Nanobody variants against a Flavobacteriales plasmid stabilization protein

The target is a plasmid stabilization protein from Flavobacteriales, or possibly one domain of it: MEIVWSKEILRNYLGVLDYLFEHWSVKEIESFENTFDNLIARIKEHKEICPKSLLLNYRKCLIDKNNSLIYQEVNDVIFLIAIIDNKSLHQY

The binder is a nanobody (VHH) that starts from this sequence: EVQLVESGGGLVQPGRSLTLSCAASGFTLSPFTLGWYRQAPGKQRELVAAIREDKTNFADSVKGRFTISRDNAKNSIYLQMNSLRPEDTALYYCAAGLRLLGIEYWGQGTQVTVSS

Predicted complex (target, then binder):
Amino acid sequence: MEIVWSKEILRNYLGVLDYLFEHWSVKEIESFENTFDNLIARIKEHKEICPKSLLLNYRKCLIDKNNSLIYQEVNDVIFLIAIIDNKSLHQY
Amino acid sequence: EVQLVESGGGLVQPGRSLTLSCAASGFTLSPFTLGWYRQAPGKQRELVAAIREDKTNFADSVKGRFTISRDNAKNSIYLQMNSLRPEDTALYYCAAGLRLLGIEYWGQGTQVTVSS
Repeated sequence: MEIVWSKEILRNYLGVLDYLFEHWSVKEIESFENTFDNLIARIKEHKEICPKSLLLNYRKCLIDKNNSLIYQEVNDVIFLIAIIDNKSLHQY
Repeated sequence: EVQLVESGGGLVQPGRSLTLSCAASGFTLSPFTLGWYRQAPGKQRELVAAIREDKTNFADSVKGRFTISRDNAKNSIYLQMNSLRPEDTALYYCAAGLRLLGIEYWGQGTQVTVSS
């Protein structure tokens, strides 16, 4: 199963790292990265494990209390679309 | 070709200071996460300090004693190690990657030994 990173999710991810570097310890940074990687691994095993989002063909999964992953599966490829802030307005 | 070359290691007495340097070539430092890892004999490699742009972070065991900095003109990062303890004895590696858990580039390491 192939995982494809959009430019948008890479920008979102690096933004989360920048925030964590400014406000939190290495432990929190490593925890976020591990949690993200574990979520990706679970999606690869069970591509429909996360609930559908409000938009068709997207799925939304919690990464942690502050962040959610938006992804889409098309033809056995998992497209990572965005990381969103759970407390902000978004269309997913 | 990306290369990371460490220098500045050596034998020092407890309580003394050392500065480690890492010269990078083949890439610009931004937007990478840059850092220092260390590995003592019989232990797993552990993160010591990391820097993204002007933001720094440290392992709890070295907070207040170590600082990390970068010099974009020299394409280099530095680890200032103060108040060294015997438990800081390790092989120190310079590292670079977009993520902490996705380190792409490693140096060869420089030995720091803290002993009476």

Everything said here about structures and binding comes from computed predictions, and none of it is measured.

The site is mostly helical. In the starting model, the target's F21 is surrounded by binder side chains: T33 from CDR1, A50, R52, K55 and N57 from CDR2, and L100 from CDR3. The target's V26 and I29 add more nonpolar surface, with the binder's framework residue L47 resting against V26. The site also has acidic groups. Binder R52 forms a salt bridge with target D18, binder R99 forms one with target D37, and the backbone of binder L100 and L101 hydrogen bonds to target E33.

Each round mutates the working design, meaning the best variant up to that point, and is judged against it. Mutations always refer to the binder.

1. The binder is modified by L98K, and its predicted affinity for the target falls. L98, in CDR3, only grazes target L14 and L17. The lysine variant cannot be placed on the target with confidence, so there are no new contacts to read. A charged amine is plausibly a poor neighbour for those leucines, even where the original contact is light. The working design keeps L98.

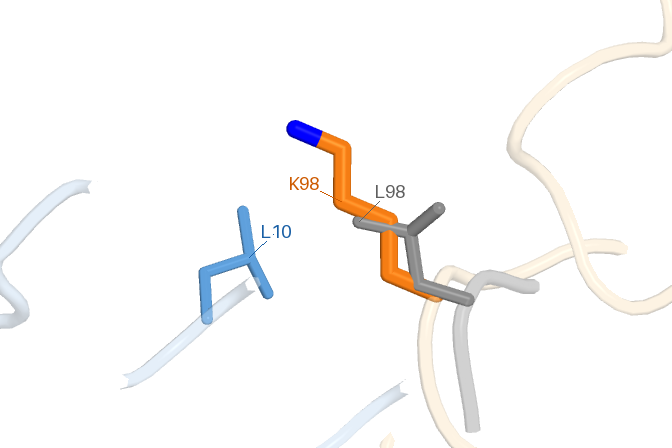
L98K is shown near target L10, with the old side chain in gray, the new one in orange and the target in blue. Throughout, dashed lines are the polar contacts of just the one model drawn; the text follows the consensus of the predictions, so the two can differ.

2. R99K, when placed in the working design, shifts predicted binding sharply for the worse. Besides its salt bridge to target D37, this CDR3 arginine lies against target Y13 and hydrogen bonds to it. With lysine, the model settles on no reliable binding geometry. Since the charge is conserved, the likely loss is arginine's reach and its flat guanidinium group, which can donate hydrogen bonds in several directions. R99 stays.

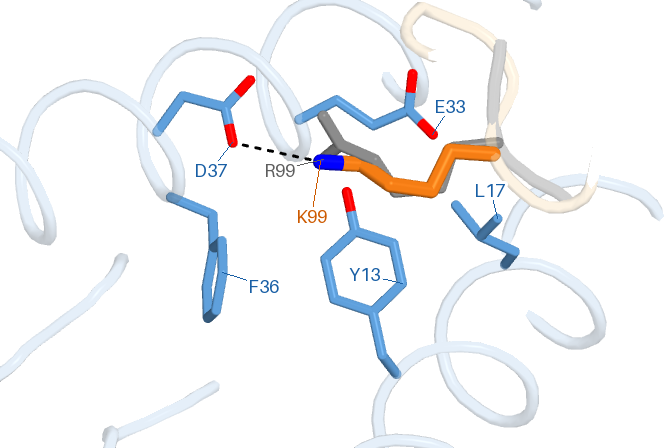
R99K is shown with target Y13, L17, E33, F36 and D37.

3. Compared with the working design, the binder carrying N57A shows a gain in predicted affinity. N57, in CDR2, hydrogen bonds to the target backbone at F21, W24 and V26. Alanine gives up those bonds and a contact with target I29, but still sits against F21, S25 and V26. Meanwhile binder F58 gains a main-chain hydrogen bond to the backbone of target V26, binder L47 reaches target E30, and binder R52 reaches target L14. The smaller side chain may let the backbones approach and pair directly, without the cost of stripping water from an amide. N57A is carried forward.

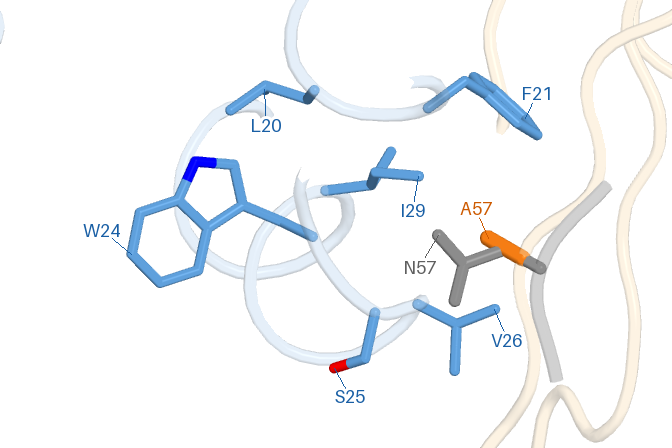
N57A is shown with target L20, F21, W24, S25, V26 and I29.

4. If R99A is engineered into this binder, the target is expected to find it a looser partner. Alanine only brushes target Y13, L17 and E33, and it can replace neither the salt bridge to D37 nor the hydrogen bond to Y13. Binder L101 also loses its contact with target N34, which suggests that the arginine helps position the neighbouring part of CDR3. The mutation is dropped.

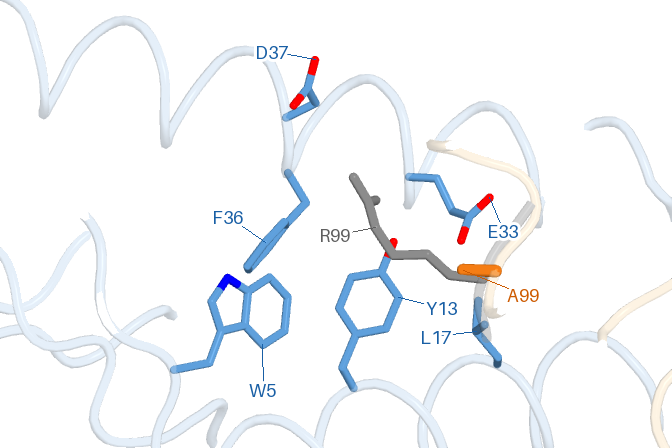
R99A is shown among target W5, Y13, L17, E33, F36 and D37.

5. In this binder, T56R does not appreciably alter computed binding. The CDR2 threonine has only a glancing contact with target F21, and the same is true of the arginine. Although the site carries several acids, the new positive charge pairs with none of them, which probably explains why it adds nothing. The working design retains T56.

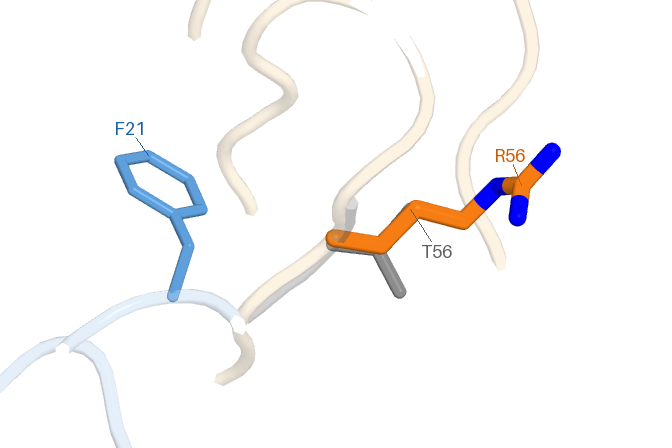
T56R is shown with target F21.

6. With I51W as the modification, the binder's predicted affinity holds about steady. Isoleucine and tryptophan alike make only marginal contact with target F21 from this CDR2 position. The much larger ring thus brings no useful new surface to the interface, and I51 is kept.

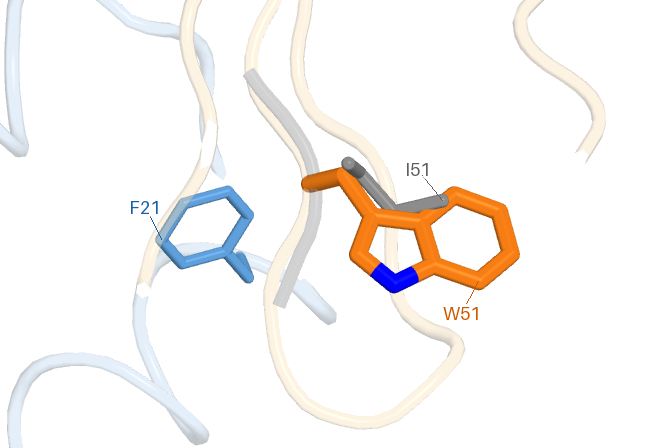
I51W is shown with target F21.

7. Placing A50L in the working design shifts modelled binding favorably. The CDR2 alanine touches only target F21, whereas leucine spans F21, V26 and I29, and fuller coverage of this hydrophobic patch is a reasonable explanation for the gain. CDR3 rearranges as well. Binder R99 leaves target Y13 and hydrogen bonds to target N34, while binder L100 leaves target I29 for target W5, which it both leans on and hydrogen bonds to through its own backbone. Some of the benefit could come from that shift. A50L joins N57A in the working design.

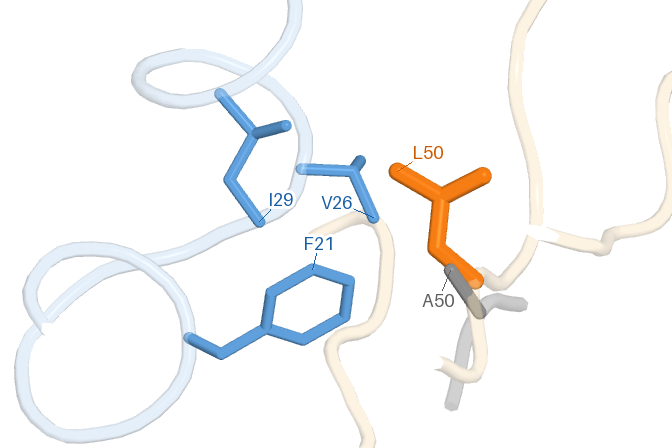
A50L is shown with target F21, V26 and I29.

8. Relative to the working design, the R99T binder shows a large loss of predicted affinity. Here the arginine runs along target E33, hydrogen bonds to N34 and pairs with D37. Threonine does none of this and rests on target Y13. Binder L100 trades target W5 for target E33, binder L101 also meets E33, and binder T33 comes off target F21. The short, neutral side chain seems unable to hold the loop in place, and the replacement contacts apparently do not compensate. R99 is retained.

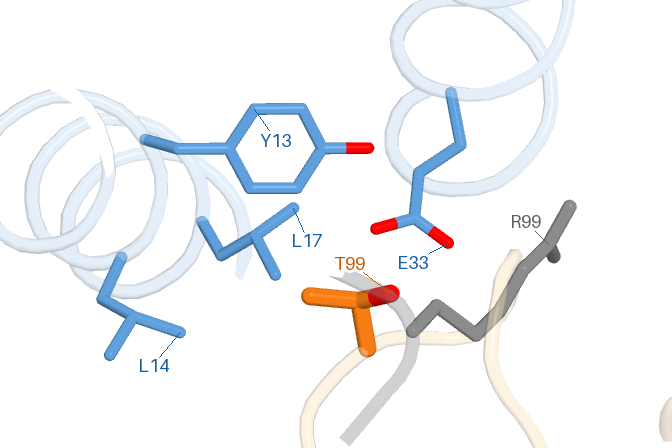
R99T is shown with target Y13, L14, L17 and E33, with the old binder superposed on the new pose.

9. Engineer L100I into the binder, and the target is predicted to find it an essentially unchanged partner. In the working design, this CDR3 leucine nestles among target W5, I9, L10, Y13 and F36. Isoleucine loses L10 but keeps the rest, including the hydrogen bond from its backbone to W5. This nonpolar surface appears to accept either branching pattern. With nothing gained, L100 stays.

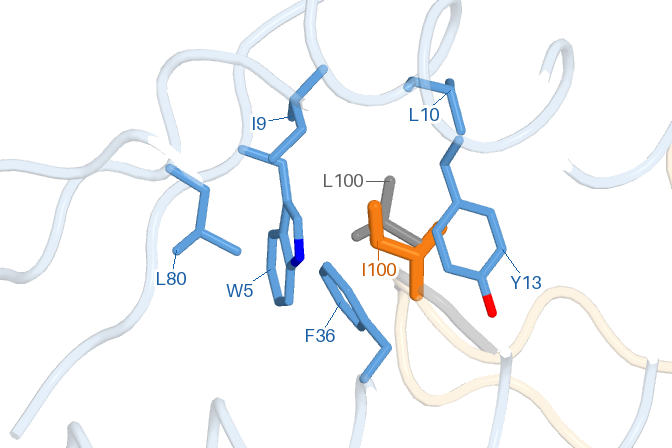
L100I is shown among target W5, I9, L10, Y13, F36 and L80.

10. In this binder, L50A/K55R/A57S reduces predicted binding. All three mutations lie in CDR2. Alanine at 50 lets go of target V26 and I29, and CDR3 returns to earlier contacts, with binder R99 on target Y13 and binder L100 on target I29 in place of W5. R55 keeps the lysine's contacts with target D18 and F21 and adds a salt bridge to D18. S57 exchanges packing against target S25 and V26 for hydrogen bonds to the backbone of W24 and V26, recalling the original asparagine. Round 7 suggests that removing the leucine accounts for at least part of the loss, but the effects of R55 and S57 cannot be separated. None of the three is kept.

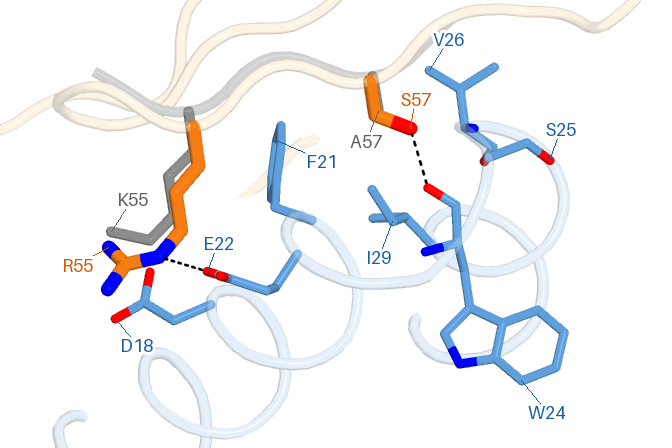
A57S and K55R are shown with target D18, F21, E22, W24, S25, V26 and I29.

11. The binder is next modified by R99G, and its computed affinity falls steeply. Glycine removes the side chain that engages target E33, N34 and D37, and the variant has no dependable docked arrangement. The missing interactions are the most obvious explanation, though added flexibility in CDR3 may contribute. The working design is unchanged.

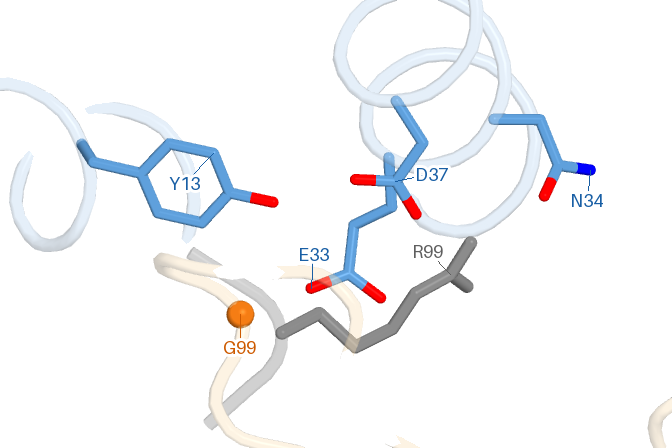
R99G is shown with target Y13, E33, N34 and D37.

12. I51Y, when introduced into the working design, has a strongly unfavorable effect on predicted binding. Tyrosine, like isoleucine, scarcely reaches target F21, and the only contact lost is between binder T33 and that ring. The contacts do not explain so large a drop. Nor does bulk alone, since tryptophan is tolerated here in round 6, although that variant has alanine at neighbouring position 50 and this one has leucine. I51 stays.

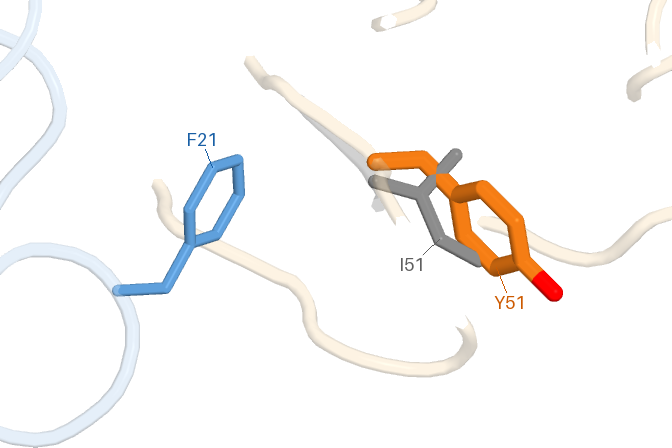
I51Y is shown with target F21.

13. In comparison to the working design, the binder carrying E53D shows no real change in predicted affinity. Neither glutamate nor aspartate makes a persistent contact with the target from this CDR2 position. The mutation preserves the charge and shortens a side chain that the interface does not seem to use. E53 is left in place.

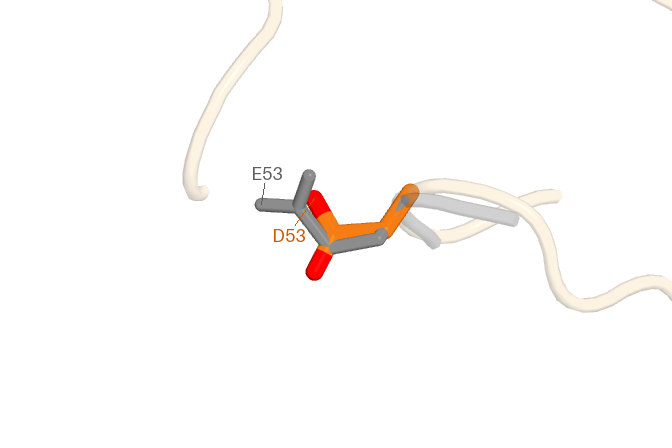
E53D is shown with no target residue near enough to draw.

14. If F32L/T33R/L50A is built into the binder, the target is expected to find it a tighter partner. In CDR1, position 32 has no lasting target contact as either phenylalanine or leucine. Binder R33 keeps the threonine's contact with target F21 and adds a salt bridge to target E33. Alanine at 50 again gives up target V26 and I29. Elsewhere, binder L98 settles against target Y13 and L14, binder A57 loses target V26, and the backbone of binder L100 loses its hydrogen bond to target W5. Arginine suits its surroundings, offering an aliphatic stem for an aromatic ring and a charged tip for an acid, and the smaller residue at 50 may leave it room. No variant isolates T33R or F32L, however, so the gain belongs to the combination. All three are carried forward.

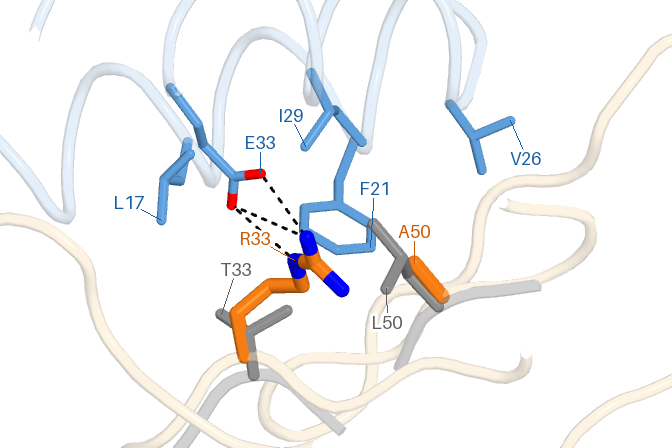
L50A and T33R are shown with target L17, F21, V26, I29 and E33.

15. In this updated binder, R99G reduces modelled binding. The arginine's salt bridge to target D37, hydrogen bond to N34 and contact with E33 give way to a hydrogen bond from the glycine backbone to target Y13. Binder L98 also lifts off target Y13 and L14. The penalty is milder than for the same mutation in round 11, perhaps because the rest of the interface now depends less on this position. R99 is kept.

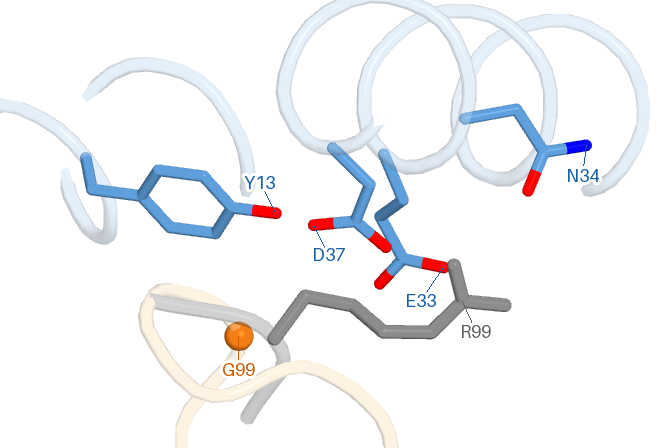
R99G is shown in this background with target Y13, E33, N34 and D37.

16. The binder is modified by R33G/T56L/F58V, and its predicted affinity drops by a wide margin. Glycine at binder position 33 makes no consistent target contact, so the packing against target F21 and the salt bridge to target E33 both disappear. In CDR2, position 56 only skims target F21 and position 58 only skims target S25 and V26, before and after mutation. The contacts point to R33G as the main cause, but the other two mutations could affect the shape of CDR2 and are not tested alone. The set is discarded.

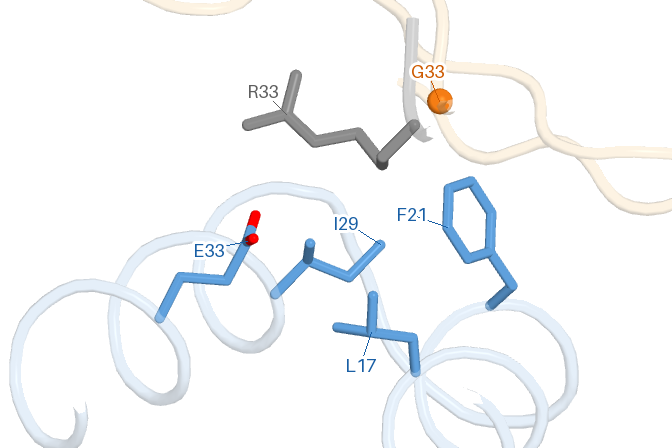
R33G is shown with target L17, F21, I29 and E33.

The best design overall comes from round 14. It differs from the start by F32L/T33R/N57A, position 50 having returned to alanine, and is predicted to bind far better. Its sequence is: EVQLVESGGGLVQPGRSLTLSCAASGFTLSPLRLGWYRQAPGKQRELVAAIREDKTAFADSVKGRFTISRDNAKNSIYLQMNSLRPEDTALYYCAAGLRLLGIEYWGQGTQVTVSS

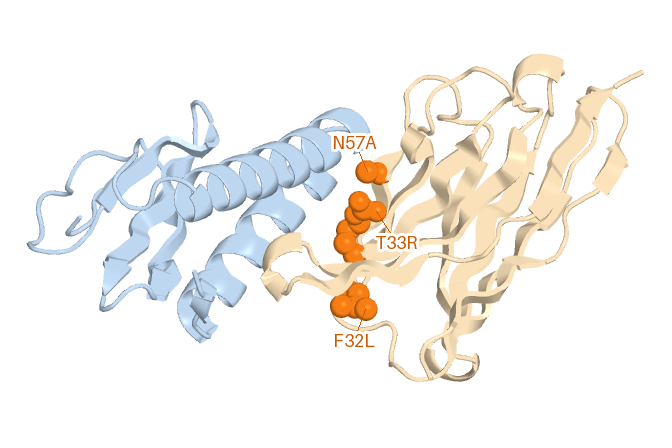
The whole final complex is shown with the target in pale blue, the binder in pale orange and the side chains that differ from the start as orange spheres.

The predictions favor a binder that surrounds the target's F21 and places arginines where they can reach the site's acids. In the confidently modelled final interface, binder R33, A50, R52, K55 and A57 all meet that ring, while binder R33, R52 and R99 pair with target E33, D18 and D37, respectively. The evidence is strongest for arginine at 99, where lysine, alanine, threonine and glycine all lower predicted affinity. Support for R33 comes only from combined mutations, and R52 is never varied.

Elsewhere on the binder, the models prefer alanine to asparagine at 57, despite the hydrogen bonds it gives up. Position 50 depends on context: leucine is favored alongside F32 and T33, but the best design has alanine alongside L32 and R33. CDR3 presents nonpolar side chains to nonpolar surface, with L98 on target Y13 and L14, L100 among target I9, L10, Y13 and F36, and L101 on target W5. Isoleucine serves about as well at 100 where it is tried, and framework L47 covers target V26 and E30.

The predictions argue against replacing R99, putting lysine at 98 or tyrosine at 51, and combining R33G with T56L and F58V. They offer no reward for T56R, I51W or E53D, none of which gains a target contact.